Side-chain swaps in an antibody against 8-oxo-dGTP diphosphatase

The site on this Planctomycetota 8-oxo-dGTP diphosphatase posed a problem of mixed chemistry. Glutamates lay close to arginines and a lysine, with aromatic and aliphatic patches alongside, so a side chain suited to one neighbor risked repelling the next or cutting it off from water. The binder was an antibody Fv, numbered sequentially along each chain. All structures and binding effects described here were computed, and none was measured.

Target sequence: MKTHSPQVIGIAVLESGGRFLVGCRGSDGPLAGYDEFPGGKCRADESPAACAVRECGEETGLAVEAVELLLRREFAYAHATVDLHFWRCRPVDTTGDAAPENGFRWVTADELATLHFPEANAPLLELLRSL

Starting design, the first incumbent: VH: QVQLVQSGAEVKKPGSSVKVSCKASGGSISDFYISWVRQAPGQGLEYLGWIDAKNPGKKYNEKFKGRVTITADKSTSTAYMELSSLRSEDTAVYYCARLGIERYKKENTDYWGQGTMVTVSS VL: DVVMTQSPLSLPVTLGQPASISCRSSQSLLDYHYDNELYWFQQRPGQSPRRLIYKGSNRDSGVPDRFSGSGSGTDFTLKISRVEAEDVGVYYCMQNLGDDGTFGQGTKLEIK

Predicted starting complex, target first:
Amino acid sequence: MKTHSPQVIGIAVLESGGRFLVGCRGSDGPLAGYDEFPGGKCRADESPAACAVRECGEETGLAVEAVELLLRREFAYAHATVDLHFWRCRPVDTTGDAAPENGFRWVTADELATLHFPEANAPLLELLRSL
Amino acid sequence: QVQLVQSGAEVKKPGSSVKVSCKASGGSISDFYISWVRQAPGQGLEYLGWIDAKNPGKKYNEKFKGRVTITADKSTSTAYMELSSLRSEDTAVYYCARLGIERYKKENTDYWGQGTMVTVSS
Amino acid sequence: DVVMTQSPLSLPVTLGQPASISCRSSQSLLDYHYDNELYWFQQRPGQSPRRLIYKGSNRDSGVPDRFSGSGSGTDFTLKISRVEAEDVGVYYCMQNLGDDGTFGQGTKLEIK
């Protein structure tokens, strides 16, 4: 049986002032109600860090820069295998005037611990708690 | 409103090259990526590749490996597609298009150039 | 390589009647976000193509609500609830999961 190559995913863990930027999927579909970080599939000639930055800008309207790789994890969903790259990001402009778009919101570390993320995110959330 | 205006029709000999331009008006090409699609007479649509002018990146259809080059010039808001080593089978209308989707937005639209006829004949 | 197969390739329809076009992918088009990377385009005679549906089921701006997309994974359908004269043309599905873009063969819709 042929399988797909893993989809390489860049994920922006955007942190500012002790808060993290998260979104929430809507009420429809298999991940309805799940919380998520900005992110998406890397392009063929795109690094996961560049992907995280691009996806964050496109999805949230906030310009960010990638700081460090926090975690890399391969994970098998029922429909696809993903190669997740979680990059710590920070805002390029720290004046604080730009509101995130598309329902993204800033949460504290304590709030982050109460959210419902996809299973693949569990090791990242463990890492963020230990900081 | 954004419009994509392409260069005019071209007649080329086999073995030569063609470079089709696609200029954005009423907006900036640097904020979006541009796809290139062709259609031979009486045939279906065939994808050639894309370039992202804002977050630099590009990819070409493997069928055209080595013959297609896609570039963009942010200062003139113009994308280019160059096809080398032309064959009669490359006779087609060549389209540029802005097909971007913003995943969280409720309303999306595409923009297409008017098409550029390239005829390859001896 | 992802293969996209459309059926039928020719679709004569009586005005006012429904039409249905099938598109099948050789592999699942679900991405990381559980979005289907499947798109529908319309090309009227003598015109540039126009996108109708993105991500499997979402209508582009200005597309009439008589057009709808459905399906998931490998099997997708474009439906026109009541065909109008202006709907004459060729319809293409396209996948973009691999960033390579692959069109189906096209379905020519005609009024009979």

Mutant 1 combined heavy-chain W50Y with light-chain Y34L and G98A. Trp50 had rested against target Arg43, Tyr34 against target Pro30, Leu31 and His79, and Gly98 had grazed target Lys41. The mutant ranked worse than the start. It yielded no reliable pose; smaller side chains at 50 and 34 may have covered less surface, but no swap could be blamed individually.

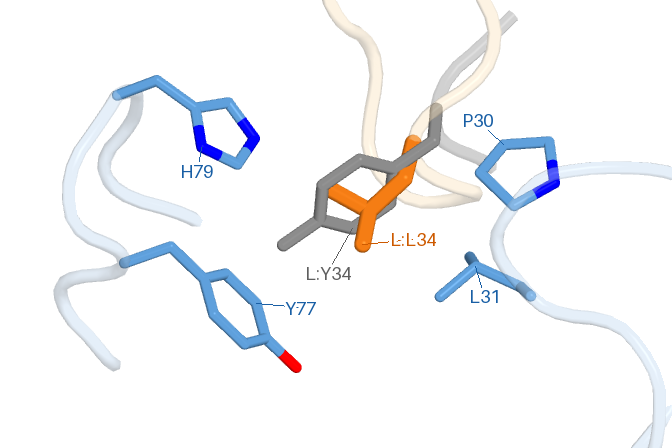
Light-chain Y34L near target Pro30, Leu31, Tyr77 and His79, with the old side chain gray, the new one orange and target residues blue. In every panel, a dashed line is a polar contact in that particular model; the description keeps to bonds found in a majority of the models.

Mutant 2 carried light-chain D31A and Y34I in CDR-L1. The Asp31 backbone had hydrogen-bonded to target His79, part of the patch that Tyr34 covered. Predicted affinity fell. The new contacts were uncertain, though isoleucine, like leucine, may have been a poor substitute for a flat ring.

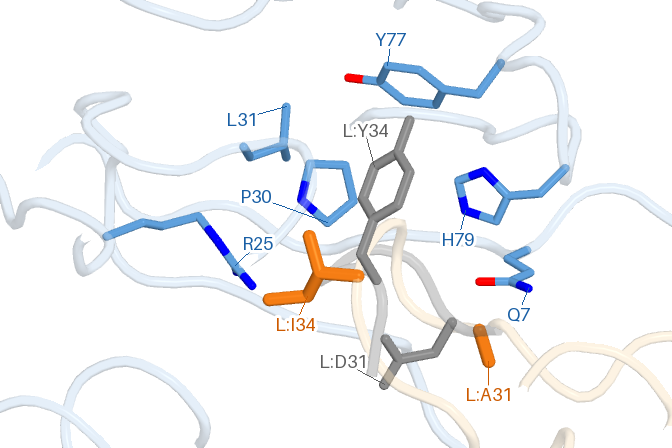
Light-chain Y34I and D31A, overlaid on the incumbent's pose, near target Gln7, Arg25, Pro30, Leu31, Tyr77 and His79.

Mutant 3 paired heavy-chain W50Y, beside target Arg43, with light-chain S28A, whose serine had no lasting target contact. It was a poorer predicted binder. No dependable pose emerged, but tyrosine plausibly offered the arginine less aromatic surface than tryptophan had.

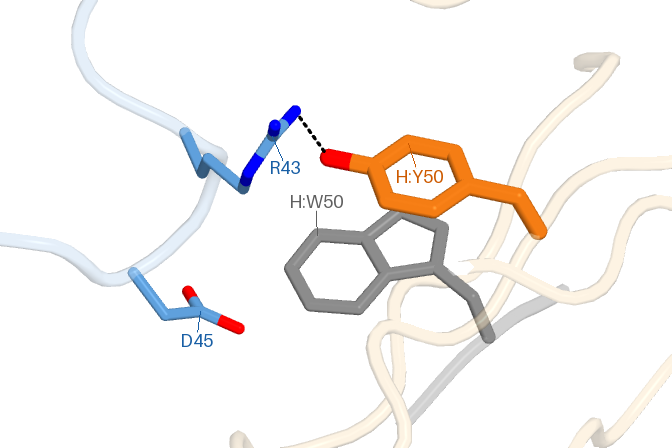
Heavy-chain W50Y beside target Arg43 and Asp45.

Mutant 4 joined heavy-chain Y104K to light-chain D31G and G98R, at the positions near target His79 and Lys41. Tyr104, in CDR-H3, had hydrogen-bonded to target Glu36 and lain against target Glu59, Asn102 and Phe104. The set was predicted to impair binding. Its geometry stayed unresolved, leaving the loss of that well-embedded ring as one possible cause among several.

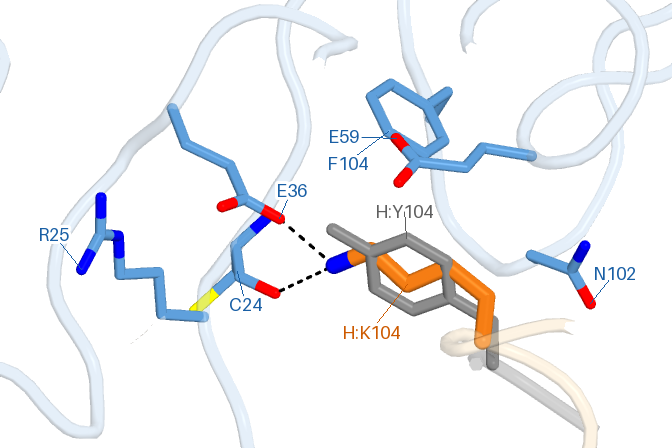
Heavy-chain Y104K among target Cys24, Arg25, Glu36, Glu59, Asn102 and Phe104.

Mutant 5 introduced heavy-chain D52I and R103W with light-chain L30Y. Asp52 had formed a salt bridge with target Arg43, Arg103 had bridged to target Glu36 and Glu59, and Leu30 had contacted target Gln7 and His79. This mutant ranked worse. It could not be placed with confidence, but neutral replacements could not have kept those salt bridges, a likely cost.

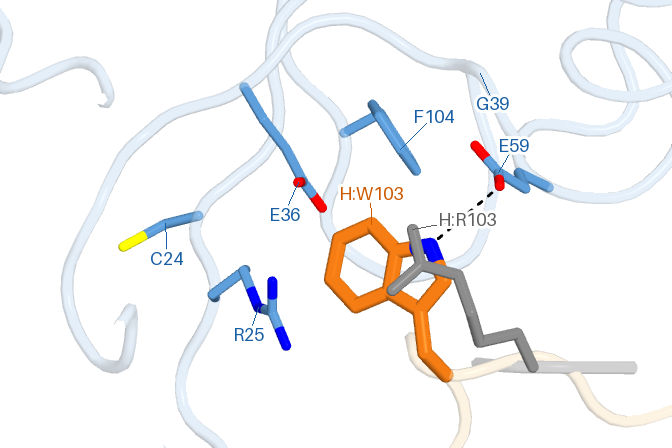
Heavy-chain R103W among target Cys24, Arg25, Glu36, Gly39, Glu59 and Phe104.

Mutant 6 held only light-chain D31T, where the backbone had bonded to target His79. The swap was predicted to be harmful. No trustworthy pose resulted, and a backbone contact did not explain a side-chain preference. Aspartate perhaps helped shape the loop or suited the nearby positive charges.

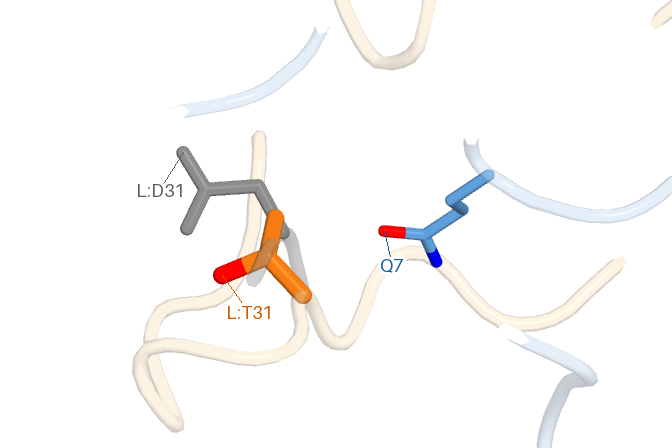
Light-chain D31T near target Gln7.

Mutant 7 made the light-chain swap Q27L, replacing a glutamine hydrogen-bonded to target His4. Predicted affinity was essentially unchanged, and the start remained the incumbent. The pose was uncertain, but since a leucine side chain cannot make that bond, it probably mattered little.

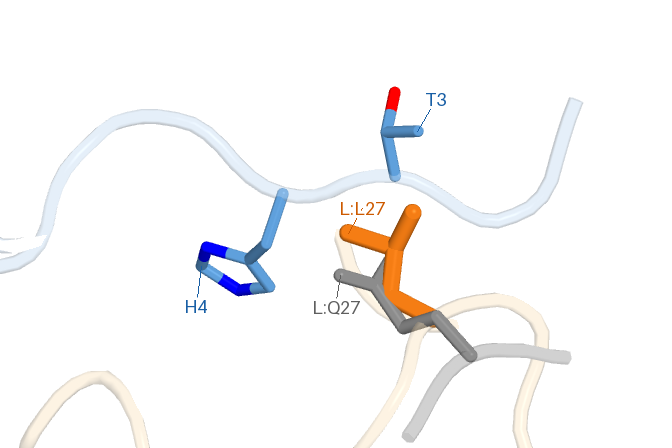
Light-chain Q27L beside target Thr3 and His4.

Mutant 8 combined heavy-chain Y33M, at a CDR-H1 tyrosine that had brushed target Arg43, with light-chain D31P at the backbone bond to target His79. Predicted affinity fell. The contacts could not be established; proline, which restricts the backbone and lacks an amide hydrogen, may have disturbed CDR-L1.

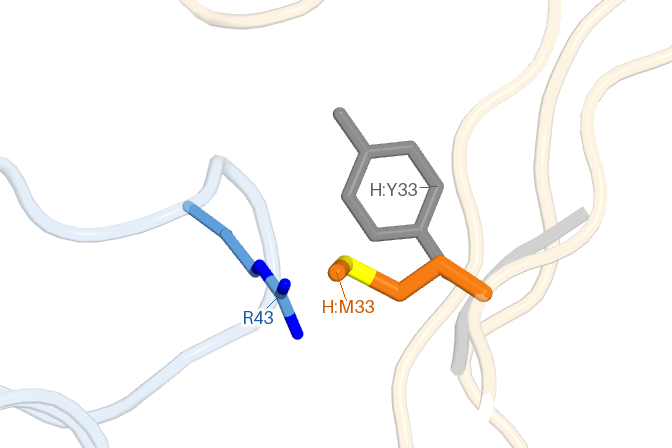
Heavy-chain Y33M, overlaid on the incumbent's pose, near target Arg43.

Mutant 9 carried heavy-chain D52W alone. The CDR-H2 aspartate had paired with target Arg43 while sitting near the like charge of target Glu58. The mutant was a poorer predicted binder. Without a firm pose, the inference was that the lost bridge or added bulk outweighed any relief of repulsion.

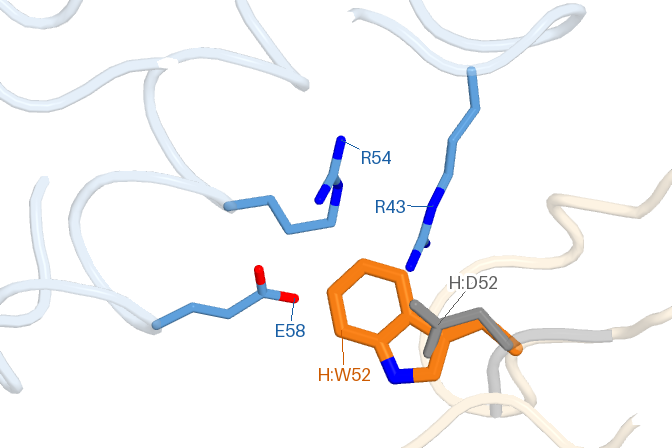
Heavy-chain D52W, overlaid on the incumbent's pose, near target Arg43, Arg54 and Glu58.

Mutant 10 brought together heavy-chain N55F and K58R and light-chain G98Q. Asn55, in CDR-H2, had leaned on target Arg54, Lys58 had made no consistent contact, and Gly98 had skimmed target Lys41. Predicted affinity rose sharply, and this mutant became the incumbent. Phe55 lay across target Arg54, Gly57 and Glu58, its backbone hydrogen-bonded to target Arg43. Arg58 found no steady partner, and Gln98 only grazed target Gln7. Elsewhere, light-chain Asp31 gained contact with target Lys41, light-chain His33 gained packing and a hydrogen bond with target Arg25, and light-chain Tyr32 lost target Leu84. A ring covering the carbon-rich stems of charged helix residues seemed the likeliest explanation, although no swap was isolated.

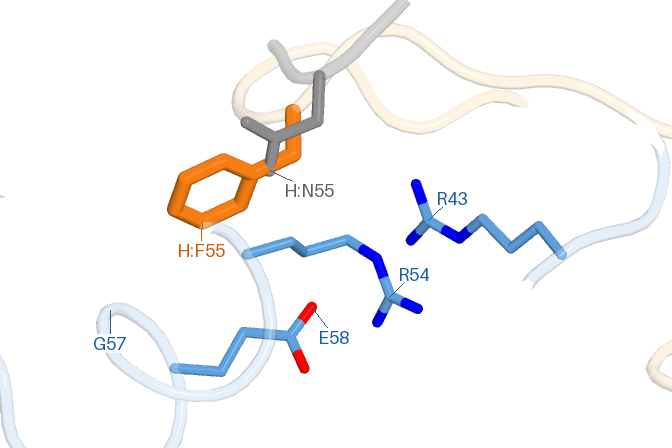
Heavy-chain N55F among target Arg43, Arg54, Gly57 and Glu58.

Mutant 11 added heavy-chain G57A and light-chain D31R and L97R to that incumbent. Gly57 had lightly touched target Arg43, Asp31 had contacted target Lys41 and His79, and the Leu97 backbone had bonded to the same lysine. The mutant ranked far worse and was set aside. Its pose was unreliable; new arginines near target Lys41 may have been repelled, though losing the flexible glycine could also have contributed.

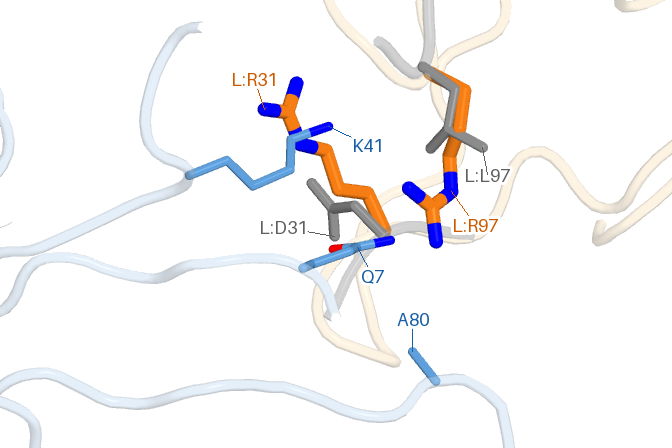
Light-chain D31R and L97R, overlaid on the incumbent's pose, near target Gln7, Lys41 and Ala80.

Mutant 12 paired heavy-chain Y33P with light-chain L97D. Tyr33 had scarcely reached target Arg43, and Leu97, in CDR-L3, had held target Lys41 through its backbone. The pair was predicted to improve binding, and both swaps were carried forward. Asp97 formed a salt bridge with that lysine in place of the backbone bond, while light-chain Asp31 lost contact with it. Pro33 stayed marginal. Charge pairing was the probable reason, consistent with the arginine result at 97, but an effect of proline on loop shape was not excluded.

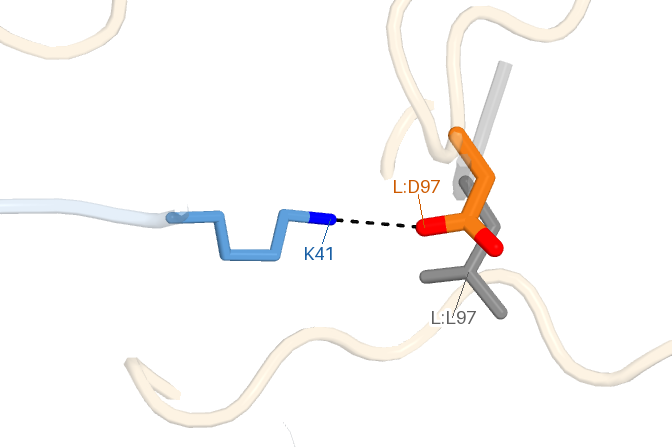
Light-chain L97D beside target Lys41.

Mutant 13 made the heavy-chain swap E102N, at a CDR-H3 glutamate with no stable target contact. It was a better predicted binder and became the incumbent. The new asparagine hydrogen-bonded to the backbone of target Glu58 and Glu59. Light-chain His33 also settled against target Glu36, while light-chain Tyr34 lost a hydrogen bond to target His79. A neutral amide could presumably approach an acidic stretch that had repelled the carboxylate.

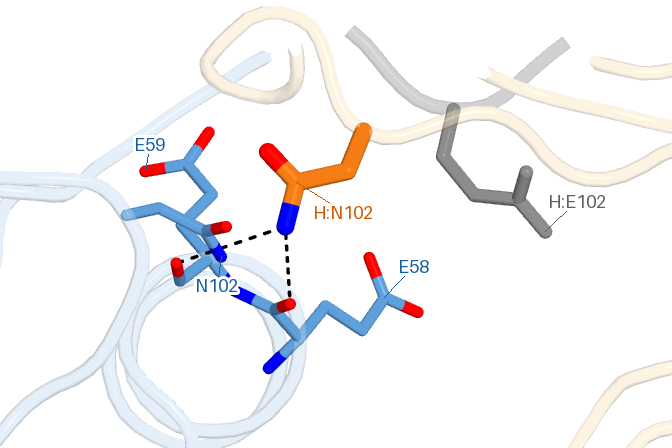
Heavy-chain E102N near target Glu58, Glu59 and Asn102.

Mutant 14 carried heavy-chain F55Y. In the incumbent, Phe55 had covered target Val53, Arg54 and Glu58 and bonded through its backbone to target Arg43. The swap was predicted to be harmless but no real help, so phenylalanine stayed. Tyr55 kept the backbone bond and packed only against Arg54. The narrower contact did not explain the tie, though either ring apparently served.

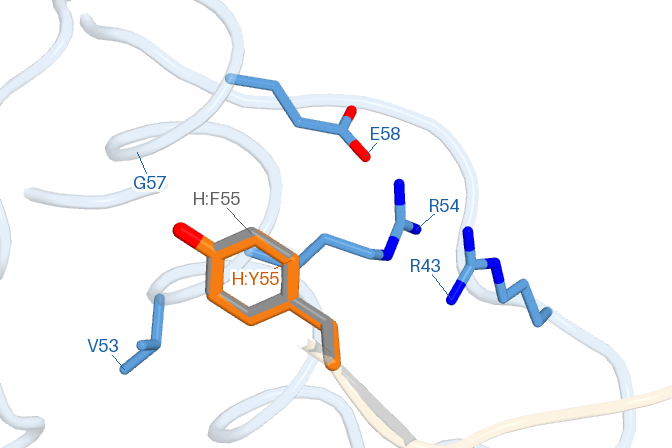
Heavy-chain F55Y among target Arg43, Val53, Arg54, Gly57 and Glu58.

The best design overall was mutant 13, a far better predicted binder than the start, with a confidently modelled interface. It carried heavy-chain Y33P, N55F, K58R and E102N, and light-chain L97D and G98Q.

Final design: VH: QVQLVQSGAEVKKPGSSVKVSCKASGGSISDFPISWVRQAPGQGLEYLGWIDAKFPGRKYNEKFKGRVTITADKSTSTAYMELSSLRSEDTAVYYCARLGINRYKKENTDYWGQGTMVTVSS VL: DVVMTQSPLSLPVTLGQPASISCRSSQSLLDYHYDNELYWFQQRPGQSPRRLIYKGSNRDSGVPDRFSGSGSGTDFTLKISRVEAEDVGVYYCMQNDQDDGTFGQGTKLEIK

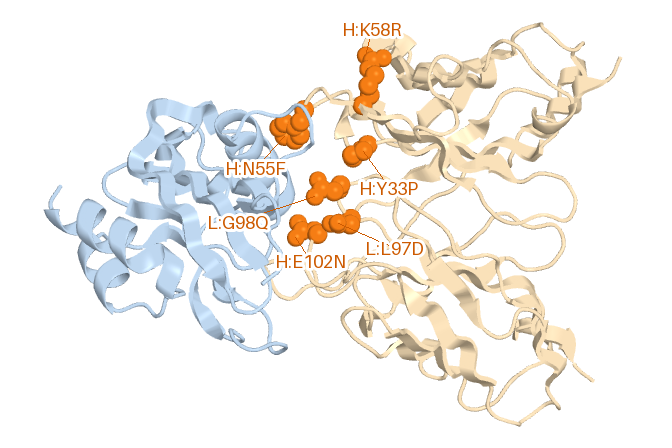
The whole final complex, with the target pale blue, the binder pale orange and side chains that differ from the start as orange spheres.

The predictions favored matching this target's charges locally: heavy-chain Asp52 opposite target Arg43, heavy-chain Arg103 opposite target Glu59, and light-chain Asp97 opposite target Lys41. Beside target Glu58 and Glu59, they preferred a neutral amide to an acid at heavy-chain 102. They also favored designs with aromatic cover, namely heavy-chain Trp50 on target Arg43, phenylalanine or tyrosine at heavy-chain 55 on target Arg54, heavy-chain Tyr104 by target Glu36 and Phe104, and light-chain Tyr34 on target Pro30, Leu31 and His79. Light-chain Tyr32 and His33 shared the interface but were never varied.

Single swaps gave the firmest support to heavy-chain Asp52 and Asn102 and light-chain Asp31; the other preferences rested largely on combined swaps. The predictions argued against replacing either of those aspartates, shrinking the contacting rings, or placing positive charge near target Lys41.